Mutating a nanobody against a bacterial NYN domain

The surface covered by this nanobody lay on a bacterial NYN domain-containing protein. Helices supplied aromatic side chains and a glutamate, while neighboring strands presented isoleucines beside an arginine. All structures and outcomes here were computed rather than measured, so each verdict on binding is a prediction.

Target: MAEKRTRLRRDKGVVRSRRRGMRRRAAIFVDGTNLYFIQKNFLNAKIDIVKFVNYFKQFYDIYNTFFYLAYKEEDEKQERFFKLLAFSGITVVKKPVKQLKDGSLKGDVDVDIAIDMLLTKDNYDTAILCSGDSDFERLVYVLRNFGKEVICVSTKESSSIELVNACDRYIDLKEILPFIKLE

Starting nanobody, numbered sequentially rather than by an antibody scheme: QLQLVESGGGLVQAGGSLRLSCTASGFGPYMGWFRQGPGKEREFVASIRSSDGSTYYADSVKGRFTISRDNAKNTLYLQMNSLKSEDTAVYYCATDPFPRSSIREASAYEYWGKGTRVTVSS

Predicted structure:
């Protein structure tokens, strides 16, 4: 294809240049439901979302952090958690789960994540996507065609090879856990 | 800006010891020490993996150098014992947010300090 701007900078052996000492701008998009599943099944540890954001602040100018959660019922602990995140500067995007006629539940936040990643693209150079869902593969290629770097943050067990291959970089949560786990 | 600042370099006699420090505003999952001698290319010295504390050394420094970190102080150390004239170099600390490629290669690290000079005299 005619232009693969983002991928080529590293592959050509060229030292990555920084624009006049400025850090790259990034935005963080966290699929909270997926992250909860990862914590229980693959990390056996809880992640502190504020520490997670602070880990990336070491390397990027973070424009915004979006935290997405589909919820079944409101409860007092969950609302306190959302308020803590919002107080910490995190944009909480919550969506109620709906029960369909057949008894199944619908409350997927993938569309909301994708829309926000596209609509805010002019505010970042790098998108940090905390999800391993292959449904994001096409979105990643679209963003990269707009010249954006996309980083997948997940675990090997919970990420599709298709998504990892589409992204510019992959970060395994297990490797950064010492910096981000909730004590 | 992420900044890495090395310190502790200086003049030392062969057989002596020196402790280098690298203070950073942040560290990635791997932190490393590299060095560049006069007229030579930058070469790997040591690295440490944050997730399990694993350490890795160039053959030329095994048994003499020890890499460590103090998470509370956000500081990386290189203890250099039994120094030789061949250890004379500018020493650099480095880190990267992406644990991917060989940790022994300089290309694996995006963020570098300015270096601290170590001179070993006989």
């Amino acid at each position: 294809m005619a232009e693969k701007r983002t991928r080529l900078r590293r592959d050509k052996g060229v030292v990555r240049s920084r624009r006049r000492g400025m850090r790259r701008r990034a935005a963080i998009f966290v699929d909270g439901t997926n992250l909860y599943f990862i914590q229980k099944n693959f990390l056996n540890a809880k992640i502190d979302i504020v520490k997670f954001v602070n880990y990336f602040k070491q390397f990027y100018d973070i424009y915004n952090t979006f935290f997405y959660l589909a919820y079944k019922e409101e409860d007092e602990k969950q609302e306190r958690f959302f308020k803590l995140l919002a107080f910490s500067g995190i944009t909480v995007v919550k969506k109620p789960v709906k029960q369909l006629k057949d008894g199944s539940l619908k409350g997927d936040v993938d569309v909301d994540i994708a829309i926000d990643m596209l609509l805010t693209k002019d505010n970042y150079d790098t998108a940090i996507l905390c999800s391993g869902d292959s449904d994001f593969e096409r979105l990643v290629y679209v963003l990269r065609n707009f010249g954006k770097e996309v980083i997948c943050v997940s675990t090997k067990e919970s990420s599709s090879i298709e998504l990892v291959n589409a992204c510019d970089r992959y970060i395994d949560l297990k490797e950064i856990l010492p910096f981000i786990k909730l004590e | 800006q992420l900044q890495l600042v090395e310190s502790g370099g200086g003049l030392v006699q062969a057989g002596g010891s020196l402790r280098l420090s690298c203070t950073a505003s942040g560290f990635g999952p791997y932190m490393g020490w590299f060095r560049q001698g006069p007229g030579k290319e930058r070469e790997f010295v040591a690295s440490i993996r944050s997730s399990d504390g694993s350490t890795y050394y160039a053959d030329s420094v095994k048994g003499r150098f020890t890499i460590s970190r103090d998470n509370a102080k956000n500081t990386l150390y290189l203890q250099m014992n039994s120094l030789k004239s061949e250890d004379t170099a500018v020493y650099y600390c480095a880190t990267d947010p992406f644990p991917r490629s060989s940790i022994r290669e300089a290309s694996a690290y995006e963020y570098w300090g300015k270096g601290t000079r170590v001179t070993v005299s006989s």

In the starting model, binder Leu2, Pro97 and Tyr111 gathered around target Phe59, and binder Phe98 lay across the strands. Binder Pro29, Arg49, Ser51 and Pro99 met target Glu175. This design was the first lead, and each variant was made from whichever lead was then current.

Relative to the current lead, Pro97Gly with Phe98Leu made the predicted interaction weaker. Binder Pro97 had rested on target Phe59, and Phe98 on target Ile151, Arg169 and Ile171, but the variant could not be placed with confidence. Glycine loosens a loop and leucine offers less surface than phenylalanine, so either mutation could have been responsible.

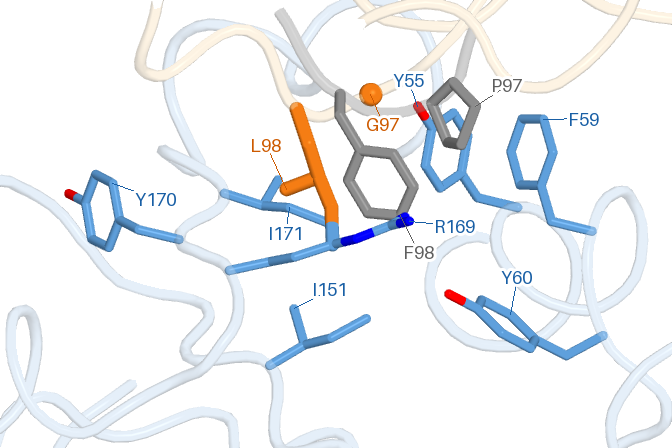
Pro97Gly and Phe98Leu near target Phe59, Ile151, Arg169 and Ile171, with old side chains gray, new ones orange and target residues blue. These views use one predicted model apiece and draw its polar contacts as dashes; only those that persist from model to model count as bonds in the text.

Gly26Met was predicted to weaken binding. Binder Gly26 had only grazed target Gln58, and with methionine no reliable pose emerged. The loop may have lacked room for a side chain, or needed a backbone shape that favors glycine.

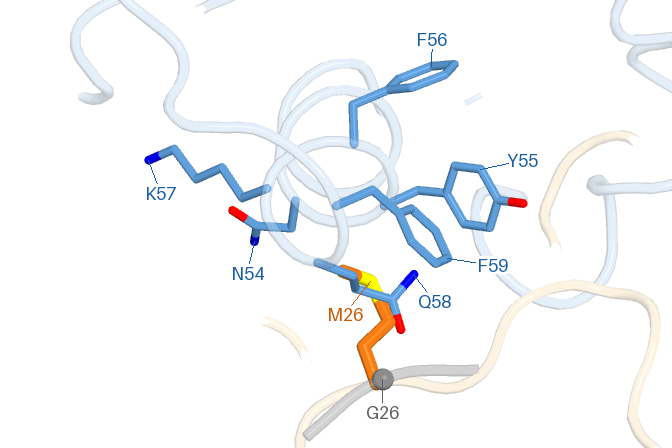
Gly26Met laid onto the earlier pose, near target Tyr55, Gln58 and Phe59.

Glu110Phe left the nanobody a weaker predicted binder. Binder Glu110 had formed a salt bridge with target Arg24, which an uncharged ring cannot replace. That loss was a plausible cause, although the variant's placement was uncertain.

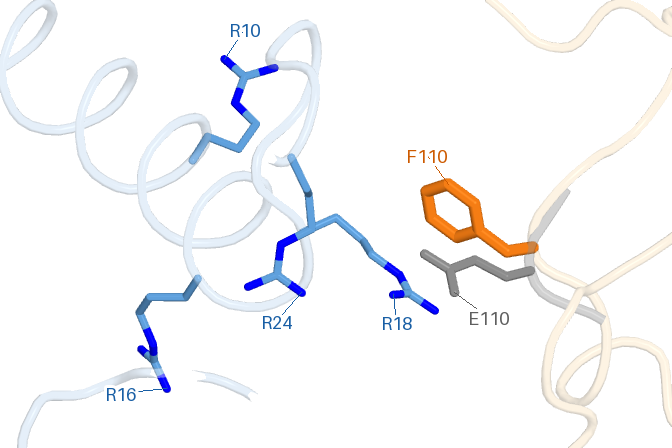
Glu110Phe with target Arg10, Arg16, Arg18 and Arg24.

By the model's reckoning, the Arg100Glu variant was a stronger binder than the current lead. Binder Arg100 had held its positive charge close to target Arg169. Glutamate formed a salt bridge with that same arginine, and the pose shifted. Turning repulsion into attraction probably explained the gain, and the mutation was carried forward.

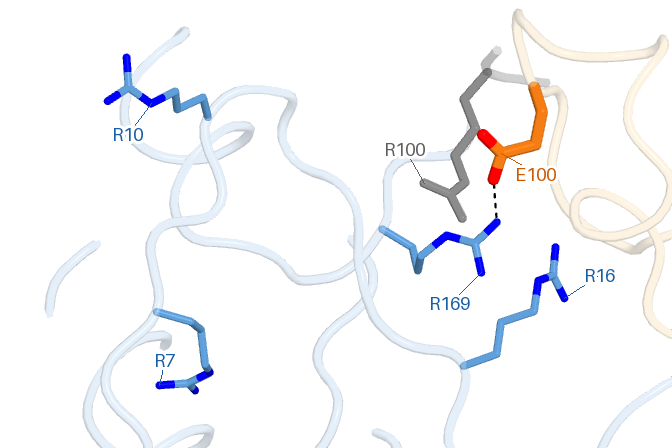
Arg100Glu with target Arg7, Arg10, Arg16 and Arg169.

Compared with the current lead, Phe27Asp with Gly28Arg made the modeled interaction far weaker. The backbone of binder Phe27 had hydrogen-bonded to target Gln58, while Gly28 had brushed target Tyr55, Phe59 and Phe179. The variant had no dependable pose. Charged side chains may have suited this aromatic patch poorly, but their separate effects were unknown.

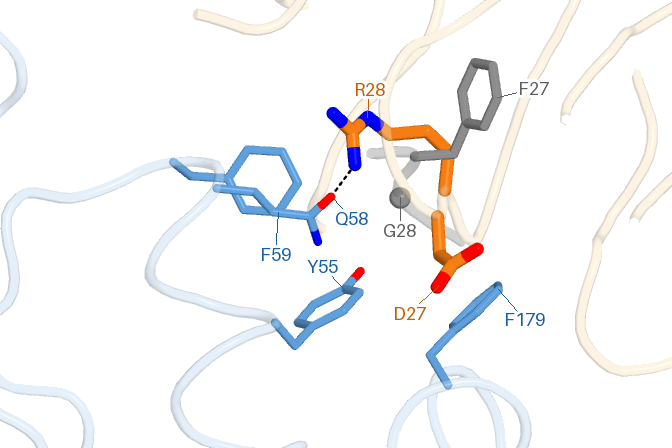
Phe27Asp and Gly28Arg with target Tyr55, Gln58, Phe59 and Phe179.

Ser50Ala with Pro99Leu was predicted to strengthen binding. Binder Ala50 lay against target Phe179, as serine had, whereas Leu99 kept no consistent contact in place of proline's packing against target Ile171 and Glu175. The pose moved, and binder Phe27 also reached Phe179. A methyl group may suit that ring better than a hydroxyl does, though this pair alone could not assign the credit. Both mutations were kept.

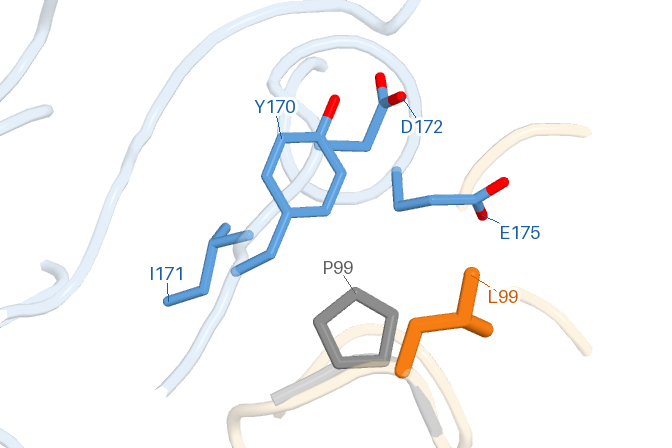
Pro99Leu with target Tyr170, Ile171, Asp172 and Glu175.

The reversion Leu99Pro left the nanobody about as good a binder in the prediction. Proline regained its contacts with target Ile171 and Glu175 as the pose shifted, to no clear advantage. This suggested that Ser50Ala had supplied the preceding gain. The current lead retained Leu99.

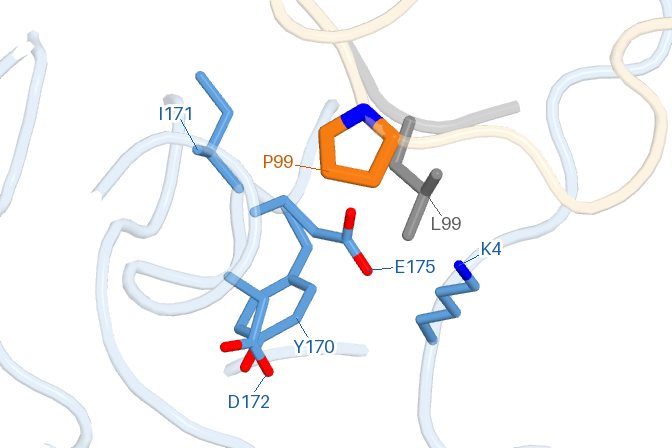
Leu99Pro near target Ile171 and Glu175, with the old binder laid onto the new pose.

As modeled, the Tyr30Ile variant was a stronger binder than the current lead. Neither tyrosine nor isoleucine at binder position 30 touched the target consistently, so the contacts did not explain the result. An indirect effect on the neighboring loop was possible. Ile30 was carried forward.

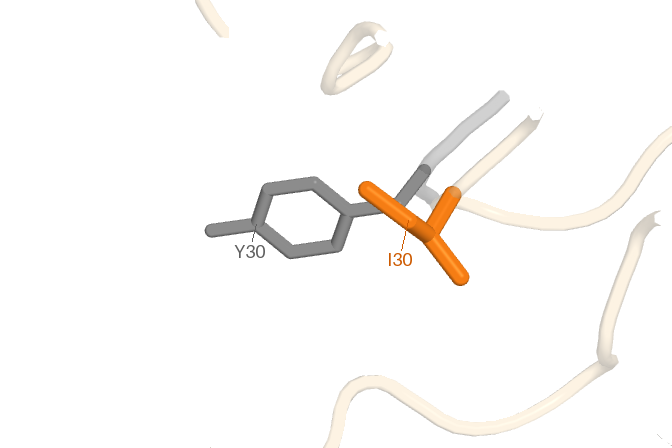
Tyr30Ile, with no target residue close enough to be drawn.

Relative to the current lead, Arg49Tyr made the predicted interaction far weaker. Binder Arg49 had formed a salt bridge with target Glu175, which tyrosine scarcely reached in the altered pose. The positive charge therefore seemed important here, and a large neutral side chain was a poor substitute.

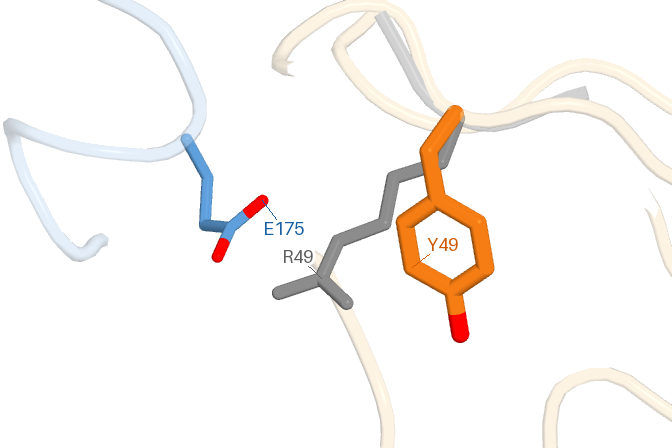
Arg49Tyr with target Glu175.

Ser51Pro with Leu99Ile was predicted to weaken binding greatly. In the current lead, binder Ser51 hydrogen-bonded to target Glu175 and packed against it, and Leu99 had by now settled against the same residue. The variant could not be positioned reliably. Proline lacks both the hydroxyl and the backbone NH of serine, making it a reasonable suspect, but a cost from isoleucine could not be excluded.

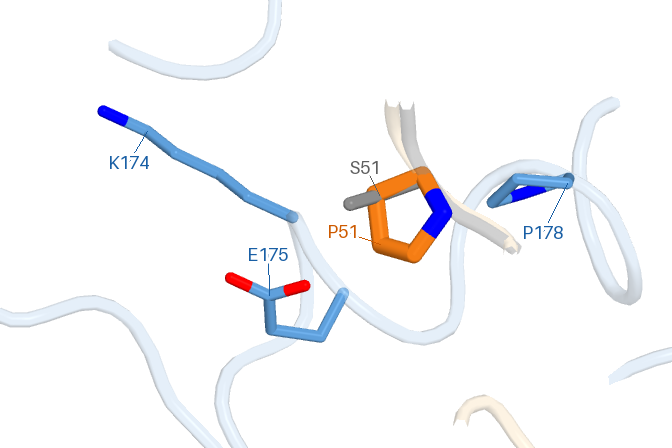
Ser51Pro laid onto the earlier pose, near target Lys174, Glu175 and Pro178.

Leu99Arg left the nanobody a far weaker predicted binder. The pose changed, and arginine lay against target Glu175 as leucine had, without forming a salt bridge. That contact alone did not explain the loss. Since leucine and proline had served about equally, position 99 may have preferred a nonpolar side chain, despite the acidic residue nearby.

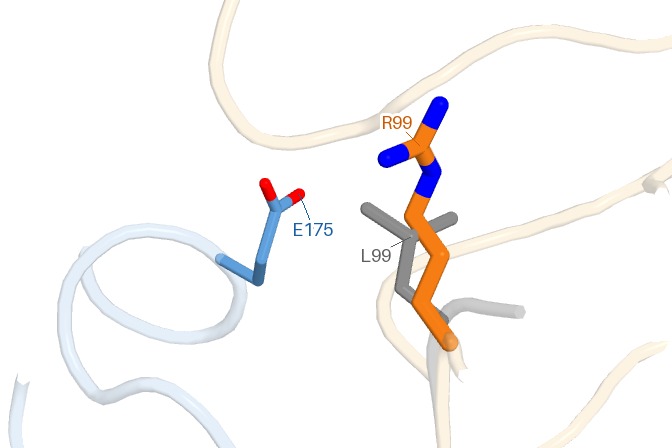
Leu99Arg near target Glu175, with the old binder laid onto the new pose.

By the model's reckoning, the Phe98Pro variant was a far weaker binder than the current lead. Binder Phe98 had covered target Ile151, Arg169 and Ile171, and no convincing pose formed with proline. Together with the earlier variant containing Phe98Leu, this suggested that the strands favored a large hydrophobic ring, although proline may also have distorted the loop.

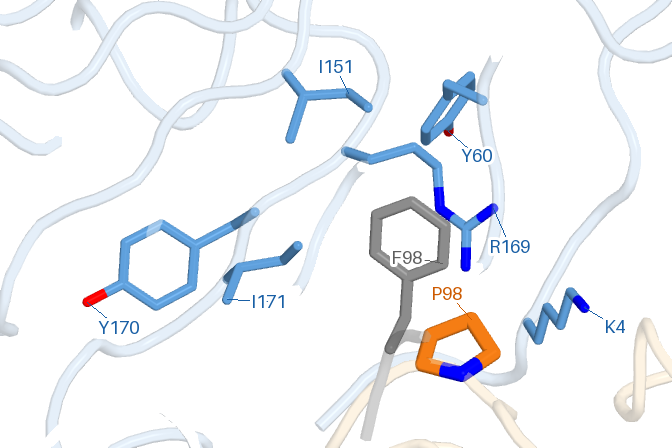
Phe98Pro laid onto the earlier pose, near target Ile151, Arg169 and Ile171.

Against the current lead, Phe27Leu with Tyr111Leu made the computed interaction far weaker. Binder Leu27 kept the backbone hydrogen bond to target Gln58 and touched Phe179, while binder Leu111 still met target Phe59. However, the pose shifted, and the backbone of binder Pro97 lost a hydrogen bond to target Tyr55. One or both rings may have helped seat the nanobody in a way leucine could not.

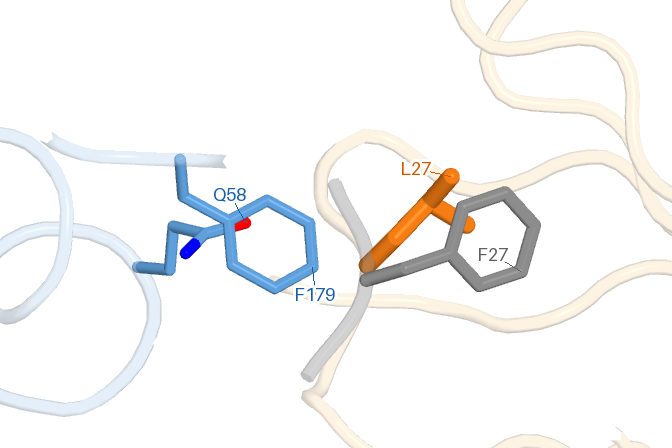
Phe27Leu with target Gln58 and Phe179.

Glu100Trp was predicted to weaken binding sharply. Binder Glu100 had lain against target Lys4 and formed a salt bridge with Arg169. Tryptophan still packed against that arginine in a shifted pose, but its broad ring apparently could not compensate for the lost charge pair.

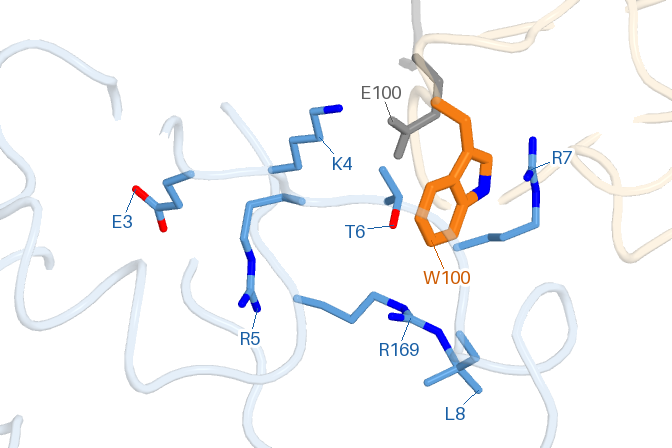
Glu100Trp with target Lys4, Arg5, Arg7 and Arg169.

The reversion Glu100Arg left the nanobody a far weaker binder in the model. Arginine made no lasting contact with the target, giving up both Lys4 and Arg169. This agreed with the earlier gain from the opposite mutation and supported the inference that this basic patch favored an acidic partner.

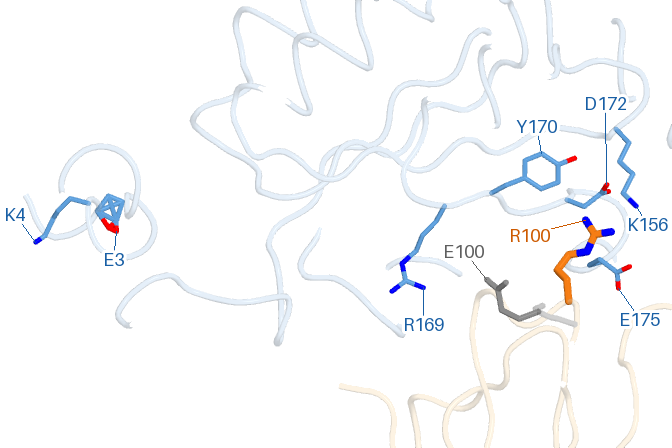
Glu100Arg with target Lys4, Lys156 and Arg169.

As modeled, the variant combining Glu100Trp and Ala108Gln was a far weaker binder than the current lead. Tryptophan again replaced the salt bridge to target Arg169 with packing. Binder Ala108 had only skimmed target Lys4, whereas Gln108 made a backbone hydrogen bond with target Arg10, and the shifted pose let binder Glu110 pair with target Arg24. These additions apparently did not offset the loss of Glu100.

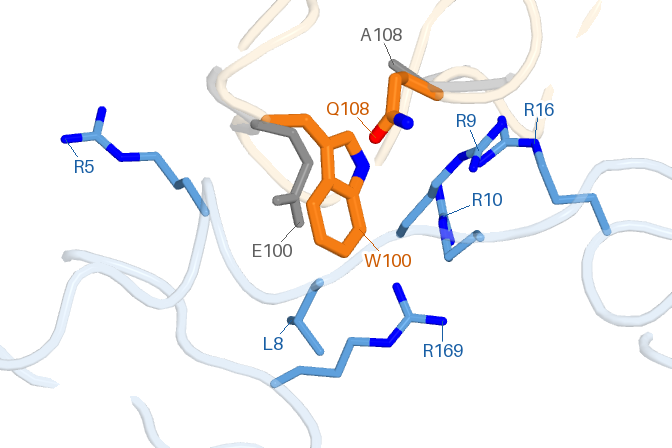
Glu100Trp and Ala108Gln near target Arg10 and Arg169, with the old binder laid onto the new pose.

The best design overall carried Tyr30Ile, Ser50Ala, Pro99Leu and Arg100Glu. It was predicted to bind far better than the starting nanobody, with moderate confidence in its modeled interface.

Final nanobody: QLQLVESGGGLVQAGGSLRLSCTASGFGPIMGWFRQGPGKEREFVASIRASDGSTYYADSVKGRFTISRDNAKNTLYLQMNSLKSEDTAVYYCATDPFLESSIREASAYEYWGKGTRVTVSS

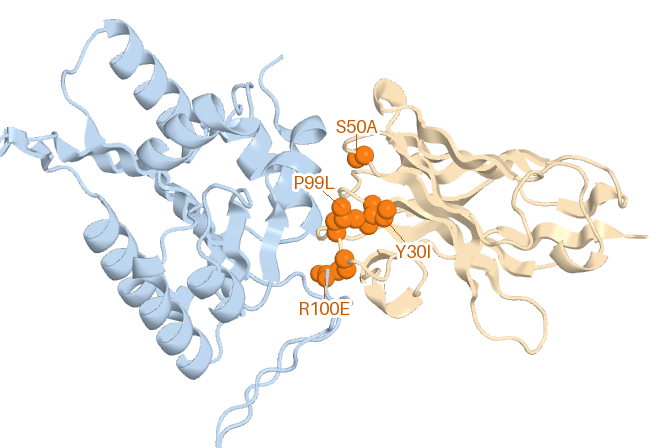
The whole final complex, with the target pale blue, the binder pale orange and side chains that differ from the start as orange spheres.

Taken together, the predictions favored matched charges, with binder Glu100 facing target Arg169 and binder Arg49 facing target Glu175, where Ser51 added a hydrogen bond. They favored a large hydrophobic residue, Phe98, over target Ile151 and Ile171, and probably a small nonpolar one, Ala50, against target Phe179. Around target Gln58 and Phe59, they favored keeping binder Gly26 and, on evidence from paired mutations only, Phe27, Gly28, Pro97 and Tyr111. Binder position 99 accepted leucine or proline, and position 30 did better with isoleucine despite having no steady contact. The predictions argued against arginine at 99 or 100, aromatic rings in place of the charges at 49, 100 or 110, and proline at 98 and possibly 51.